Target, the HTH-type transcriptional regulator ImmR from Bacillota: MNILGKRIKQLREENHLNQIELAKTLNISNTTLSQYETGQRVPSDDVKIKICKIFNVTLDYLLGVSETRNYETETIAAHHDGEEFTNEELEEIEAFKEFVKSRRNK

Starting nanobody, numbered sequentially along its chain: QVQLQESGGGLVQPGGSLRLSCAASGTIDSINAMGWYRQAPGKERELVASIINGEFTMYAESVEGRFTISRDNVKNTLYLQMNSLKPEDTAMYYCRDFRSDSWGQGTQVTVSS

The two are predicted to dock like this:
């Protein structure tokens, strides 16, 4: 199961938004959002960035690299450098996504 | 705990304007996601506009380009500027804080000639 979809759903429910409301905010269909949340479809980088900005979380958190949201915690713990991800780091995140899934919910 | 109070509704002619206000009180430091809903007679309540994290606005297709949602962080007040009003905008308008799932009592907007 895709941790990205799980975290999208968690963030949405914590903010008391139904799928139709969040889908409108993201300018996507309700069906597309449902597919993101179940892991049937992976959102584009633009949509991931929008989700991070909407819910005030880091990309590291959304992708399952970090357990720290940076929501009022004042740190982006998943960014070892405190910087944006490079292309190489993004590829590593994809590999770690597979690794994290094989370890189950960390 | 968030308490919400709407105001600014009324009777207006087609093409007119109104500005709705929603004053928030209580645990207001964490209010980052709010919206306006409306319910016309015999219809279901619908989301009209929302503003999340001070940056992301959404509008229902029926009001896009005519309504503007905004928030005054100092007064902790949510606004809905409604321009070019039409009879189909007639409804009870409600303010909602998404995180606390709190609703106001509503303010009536009536657009008629």
């Amino acid at each position: 199961m895709n941790i990205l979809g799980k975290r999208i759903k968690q963030l949405r429910e914590e903010n008391h938004l139904n799928q139709i409301e969040l889908a409108k905010t993201l300018n996507i269909s309700n069906t597309t959002l449902s597919q993101y949340e179940t892991g049937q479809r992976v959102p584009s980088d633009d949509v991931k960035i929008k989700i991070c900005k909407i819910f005030n979380v880091t990309l590291d958190y959304l992708l399952g690299v970090s357990e720290t949201r940076n929501y009022e915690t004042e740190t982006i713990a998943a960014h070892h450098d405190g910087e944006e991800f490079t292309n190489e780091e993004l590829e590593e995140i994809e590999a770690f996504k597979e690794f994290v899934k094989s370890r189950r919910n960390k | 705990q968030v308490q919400l109070q709407e105001s600014g509704g009324g009777l207006v002619q087609p093409g007119g304007s109104l500005r709705l206000s929603c004053a928030a009180s209580g645990t207001i430091d964490s209010i980052n996601a709010m919206g306006w809903y409306r319910q016309a007679p015999g219809k279901e309540r619908e989301l009209v506009a929302s503003i999340i994290n001070g940056e992301f606005t959404m509008y229902a297709e029926s009001v896009e380009g005519r309504f503007t949602i905004s928030r005054d962080n100092v007064k902790n007040t949510l606004y809905l500027q409604m321009n070019s009003l039409k009879p189909e905008d007639t409804a009870m308008y409600y303010c909602r804080d998404f995180r606390s799932d709190s609703w106001g009592q509503g303010t009536q907007v009536t657009v008629s000639s």

All structures and binding effects reported here were computed, and none was measured in a laboratory.

## Trial 1: Position 98

Swapping Phe98 to Thr in the binder's CDR3 was a predicted loss for binding against the starting design, the initial reference. Phe98 had packed against target Leu17 and hydrogen-bonded through its backbone to target His16. The variant could not be placed reliably, but threonine may have been too small to cover the leucine.

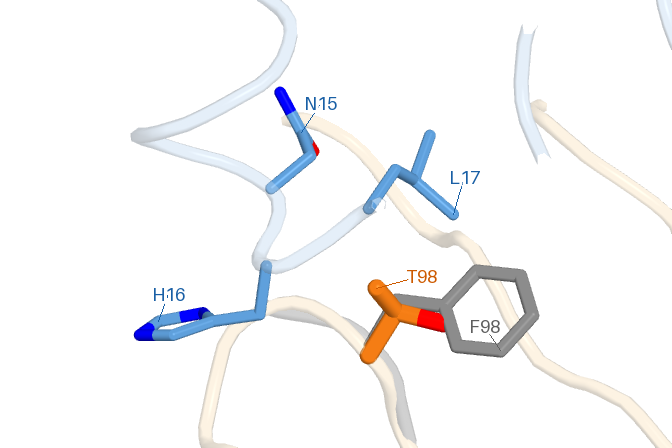
Phe98 (gray) to Thr (orange), overlaid on the reference pose, with target Asn15, His16 and Leu17 (blue). Here and below, any dashes link polar atoms that lie close in one sampled model; the text goes by what most predictions agree on, which may be fewer bonds.

## Trial 2: Position 56

Following Phe56 to Tyr in CDR2, the target was predicted to be bound about as well as by the reference, which was retained. Phe56 had rested on target Lys53 and Ile54. Tyrosine preserved the ring, although its placement was uncertain.

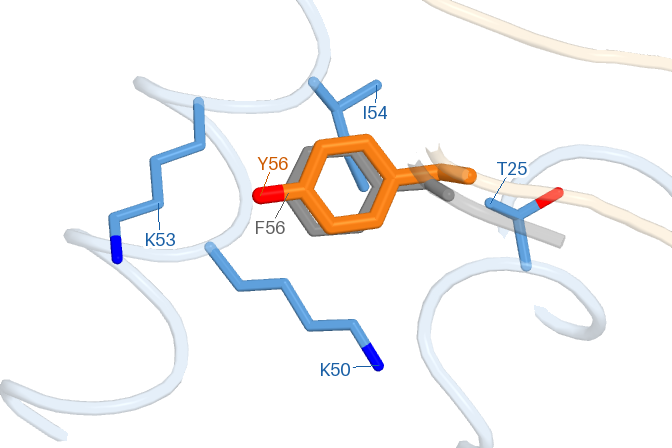
Phe56 to Tyr, with target Thr25, Lys50, Lys53 and Ile54.

## Trial 3: Positions 33 and 58

For this binder, Ala33 to Val in CDR1 with Met58 to Pro in CDR2 hindered modelled binding. Ala33 had made no stable contact, while Met58 had lain against target Lys24. No dependable pose emerged, and the two effects could not be separated.

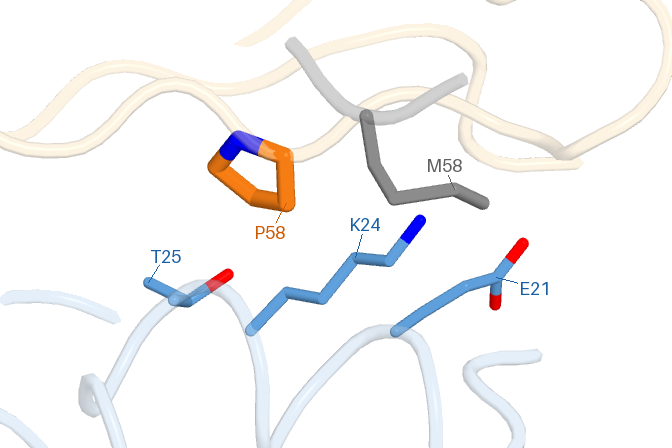
Met58 to Pro, with target Glu21, Lys24 and Thr25.

## Trial 4: Position 98

Phe98 to Ser amounted to a loss in computed binding. The pose was unresolved, but a small polar side chain presumably could not replace the ring's hydrophobic contact with target Leu17.

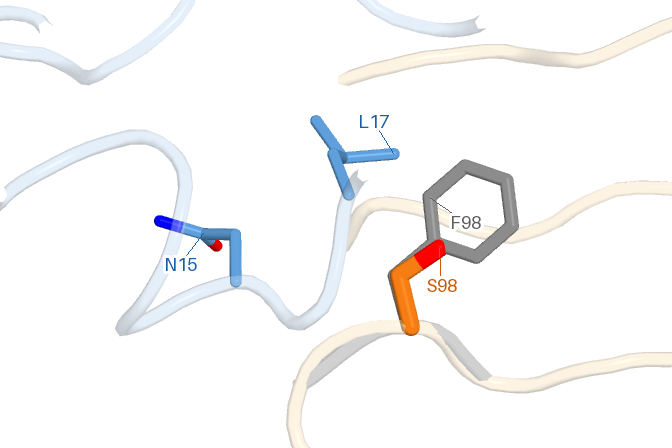
Phe98 to Ser, overlaid on the reference pose, with target Asn15 and Leu17.

## Trial 5: Position 98

After Phe98 to Gln, binding was expected to be weaker than the reference's, again without a trustworthy pose. Three polar replacements of different sizes had now fallen short, suggesting that target Leu17 needed a hydrophobic partner.

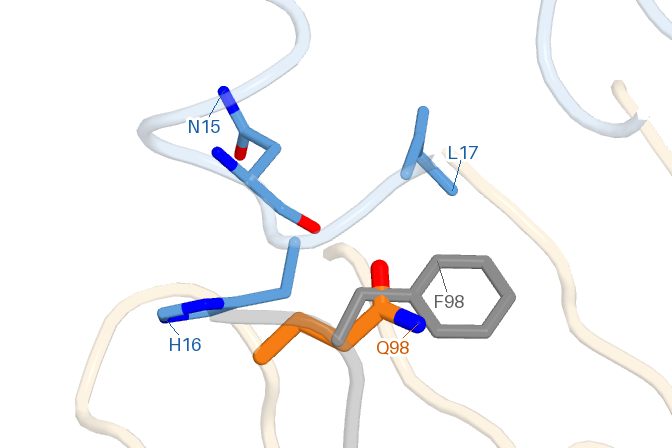
Phe98 to Gln, with target Asn15, His16 and Leu17.

## Trial 6: Position 96

In CDR3, Arg96 to Tyr hindered predicted binding. Arginine had formed a salt bridge with target Glu21 and a hydrogen bond to the target's His16 backbone. The new geometry was uncertain, but losing the positive charge was a plausible cause.

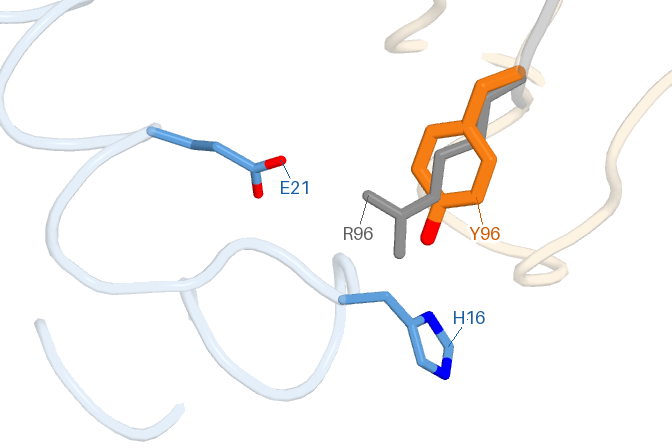
Arg96 to Tyr, overlaid on the reference pose, with target His16 and Glu21.

## Trial 7: Position 56

Phe56 to Trp was a setback for modelled binding. The larger ring may have fitted poorly against target Lys53 and Ile54, though no reliable pose supported this reading.

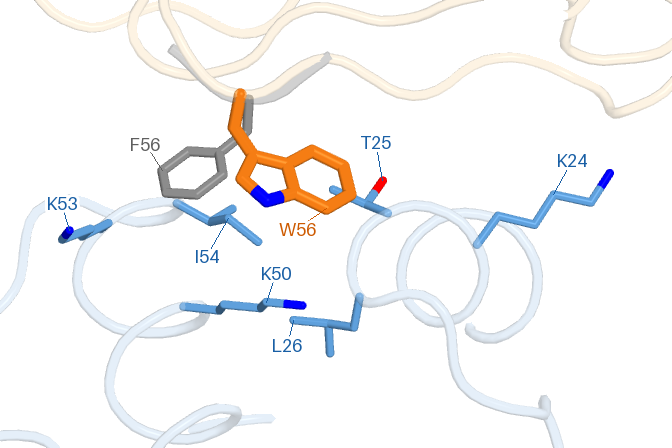
Phe56 to Trp, overlaid on the reference pose, with target residues including Thr25, Lys50, Lys53 and Ile54.

## Trial 8: Positions 58 and 101

Following Met58 to His and Asp101 to His, predicted binding fell below the reference's. Met58 had contacted target Lys24, and Asp101 in CDR3 had contacted target His16. Neither new histidine could be located with confidence or blamed individually.

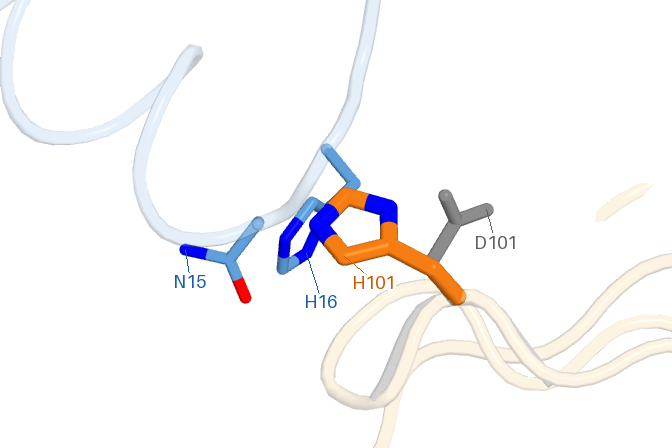
Asp101 to His, overlaid on the reference pose, with target Asn15 and His16.

## Trial 9: Positions 56 and 100

Together, Phe56 to Met and Ser100 to Thr hindered computed binding. The first swap removed the ring from target Lys53 and Ile54, and the second enlarged a CDR3 residue that had only grazed target His16. The pose was unclear, and either could have contributed.

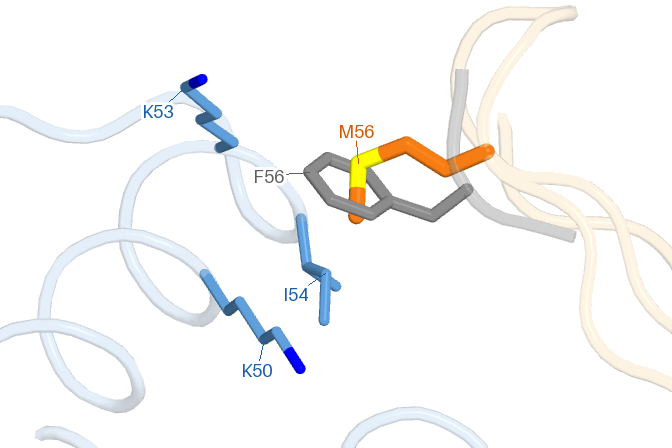
Phe56 to Met, overlaid on the reference pose, with target Lys50, Lys53 and Ile54.

## Trial 10: Position 33

Ala33 to Met was a large gain for predicted binding. Where alanine had no lasting contact, methionine reached target Asn15, Ile54 and Phe55, and binder Ile31 also settled against target Asn56. The long, flexible side chain probably filled a largely hydrophobic gap. This design became the reference.

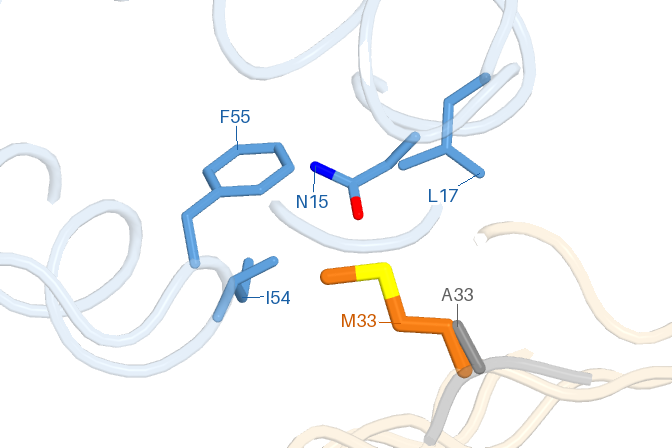
Ala33 to Met, with target Asn15, Leu17, Ile54 and Phe55.

## Trial 11: Positions 50 and 101

After Ser50 to Asn in CDR2 and Asp101 to Gly, expected binding roughly matched the reference's. Asn50 turned a marginal contact with target Thr25 into a hydrogen bond, while Gly101 gave up most of the contact with target His16. Binder Tyr37 gained packing against target Glu21, and binder Ile31 left target Asn56. These changes may have cancelled out, and neither swap was kept.

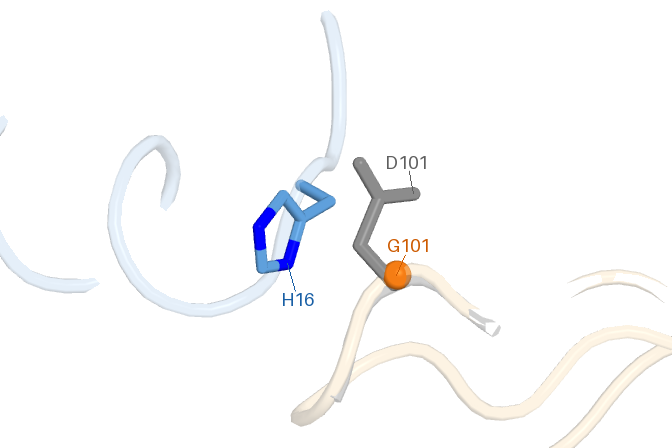
Asp101 to Gly, with the reference overlaid on the new pose beside target His16.

## Trial 12: Position 56

For the binder carrying Met33, Phe56 to Tyr hindered modelled binding. Both rings contacted target Lys50 and Lys53, but tyrosine lost target Ile54. That hydrophobic contact may have mattered more here than in the starting design, where the same swap had been neutral.

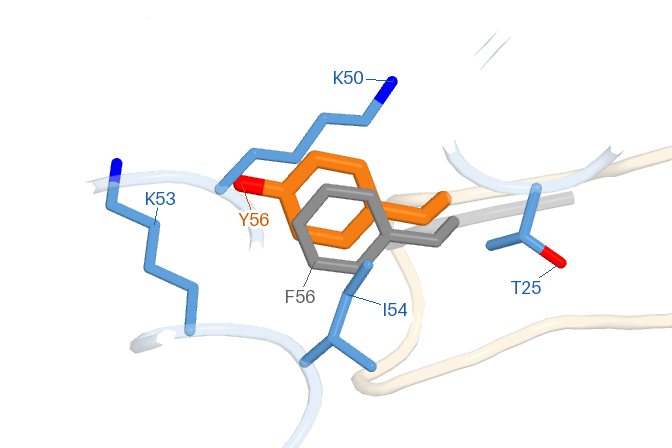
Phe56 to Tyr, with target Thr25, Lys50, Lys53 and Ile54.

## Trial 13: Position 30

Ser30 to Thr in CDR1 made little difference to predicted binding and was not kept. Serine's faint contact with target Thr73 disappeared, as did the packing of binder Ile31 against target Asn56, suggesting that neither contributed much.

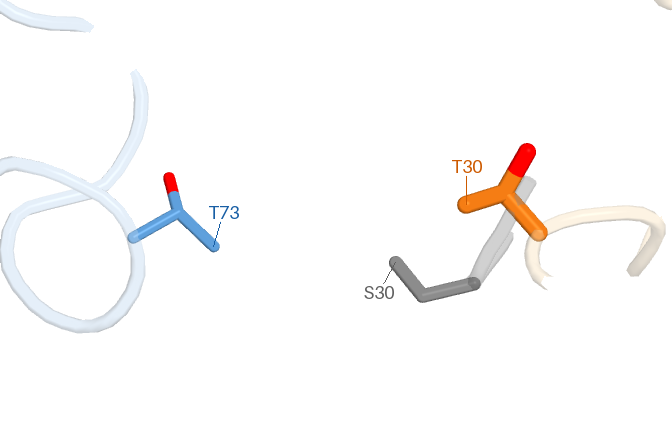
Ser30 to Thr, with target Thr73.

## Trial 14: Position 99

Following Arg99 to Leu in CDR3, computed binding was weaker than the reference's. Arginine had only brushed target Glu14, Asn15 and His16. Leucine packed against that Asn15 and made a backbone hydrogen bond to His16, while binder Ile31 lost target Asn56. The contacts did not clearly explain the decline, but arginine's charge may have attracted the nearby glutamate.

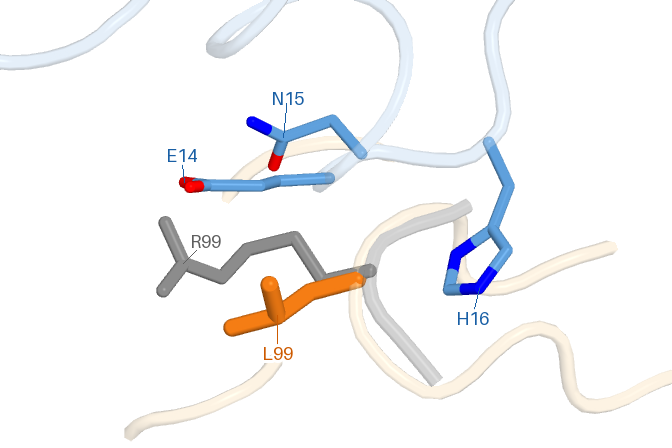
Arg99 to Leu, with target Glu14, Asn15 and His16.

## Trial 15: Positions 31 and 54

For this binder, Ile31 to Phe in CDR1 with Gly54 to Asp in CDR2 helped predicted binding, and both entered the reference. Ile31 had touched target Asn56, whereas Phe31 had no steady partner, nor did binder position 54 before or after. Binder Met33 also lost its packing against target Ile54. The contacts left the gain unexplained, and neither swap could be credited alone.

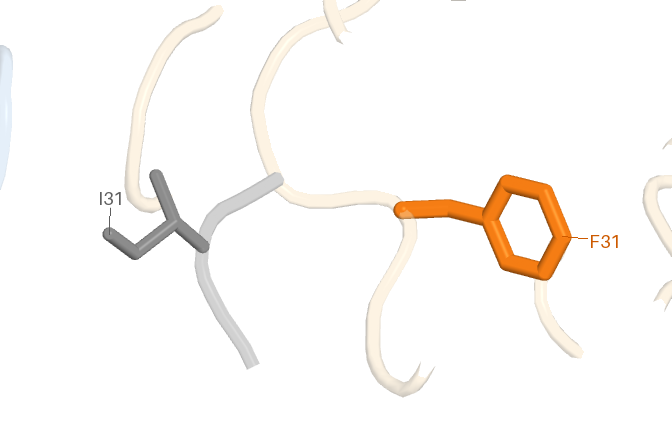
Ile31 to Phe, with the previous binder overlaid on the new pose and no target residue close enough to draw.

## Trial 16: Position 58

Met58 to Pro was a gain for modelled binding and was carried into the reference. Proline kept the contact with target Lys24 and added Thr25, while binder Phe56 gained packing against target Thr25 and Lys50. The compact ring may have let CDR2 sit closer. The poorer result in trial 3 could have reflected the accompanying Val33 or the earlier background.

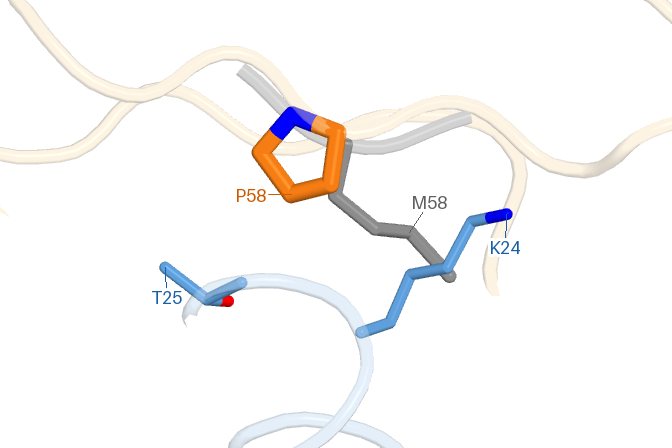
Met58 to Pro, with target Lys24 and Thr25.

## Trial 17: Positions 53 and 98

After Asn53 to Ser in CDR2 and Phe98 to Val, the target was predicted to be bound far more weakly than by the reference. Asn53 had hydrogen-bonded to the backbone of target Lys53 and Ile54, and Phe98 had engaged target His16 and Leu17. No reliable pose remained, possibly because the shorter side chains weakened two anchors at once.

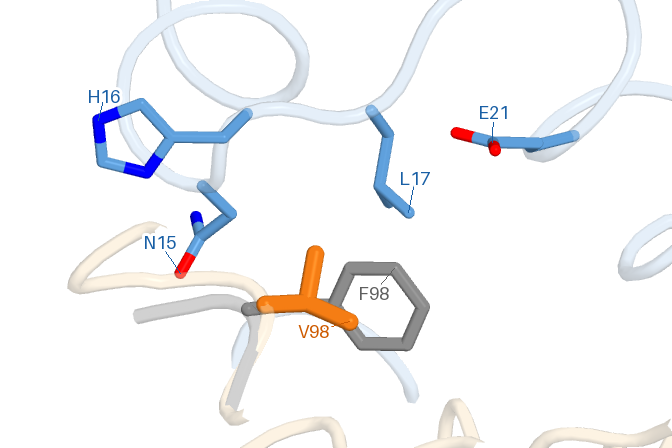
Phe98 to Val, overlaid on the reference pose, with target Asn15, His16, Leu17 and Glu21.

## Trial 18: Position 100

Ser100 to Thr alone was a loss for computed binding. Both residues only skimmed target His16, and binder Met33 regained packing against target Ile54, so the contacts offered no explanation.

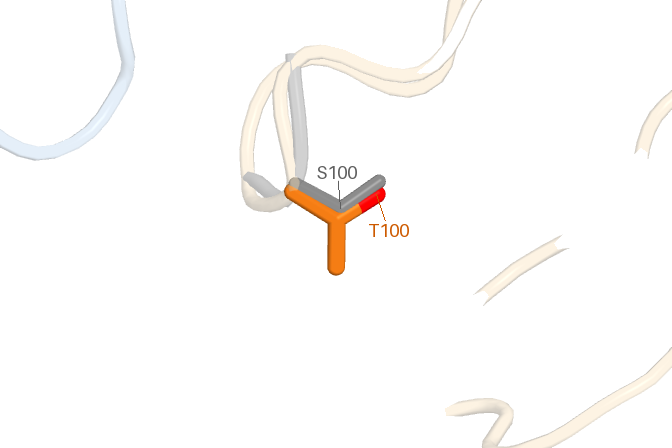
Ser100 to Thr, with no target residue close enough to draw.

## Trial 19: Position 33

Met33 to Trp was a large loss for predicted binding. Tryptophan kept methionine's contacts with target Asn15 and Phe55 and added Leu17 and Ile54. However, binder Phe56 lost target Thr25, and binder Pro58 lost target Lys24. The rigid, bulky ring probably overfilled the gap and displaced CDR2.

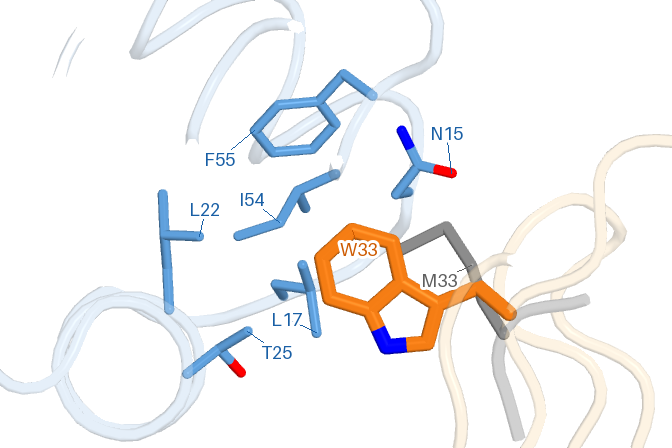
Met33 to Trp, with target residues including Asn15, Leu17, Ile54 and Phe55.

## Final design and target preferences

The best design came from trial 16 and carried Ile31 to Phe, Ala33 to Met, Gly54 to Asp and Met58 to Pro. It was predicted to bind far better than the starting design, with moderate confidence in its interface.

Final sequence: QVQLQESGGGLVQPGGSLRLSCAASGTIDSFNMMGWYRQAPGKERELVASIINDEFTPYAESVEGRFTISRDNVKNTLYLQMNSLKPEDTAMYYCRDFRSDSWGQGTQVTVSS

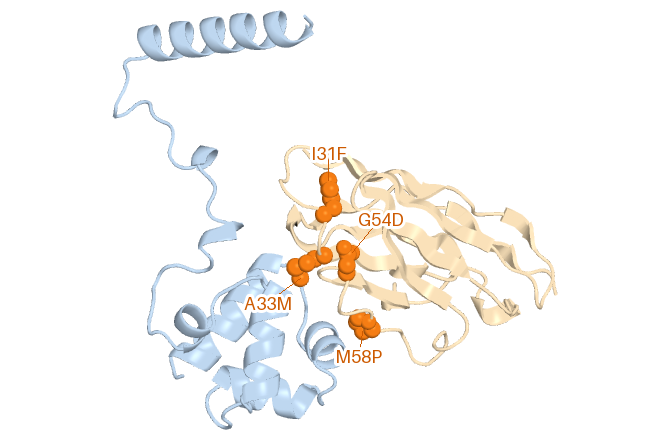
The final complex, with the target pale blue, the binder pale orange and the changed side chains as orange spheres.

The predictions favored a flexible hydrophobic residue at binder position 33, where methionine met target Asn15 and Phe55. In CDR2, they favored phenylalanine at 56 against target Thr25, Lys50, Lys53 and Ile54, and compact proline at 58 against target Lys24 and Thr25. In CDR3, they favored phenylalanine at 98 over target Leu17 and arginine at 96, which still bonded to the target's His16 backbone, although its initial salt bridge was absent from the final model.

Other binder residues supported the modelled interface without being tested individually. Asn53 bonded to the backbone of target Lys53 and Ile54, Glu55 formed a salt bridge with target Lys53, and Ile52 packed against target Thr25 and Ile54. Asp101 met target His16, and framework Tyr37 and Leu47 met target Glu21.

On the binder, the predictions disfavored tryptophan at 33 or 56, tyrosine at 56 once Met33 was present, polar replacements at 98, threonine at 100, and the uncharged replacements tried at 96 and 99. Additional contacts alone did not ensure better predicted binding.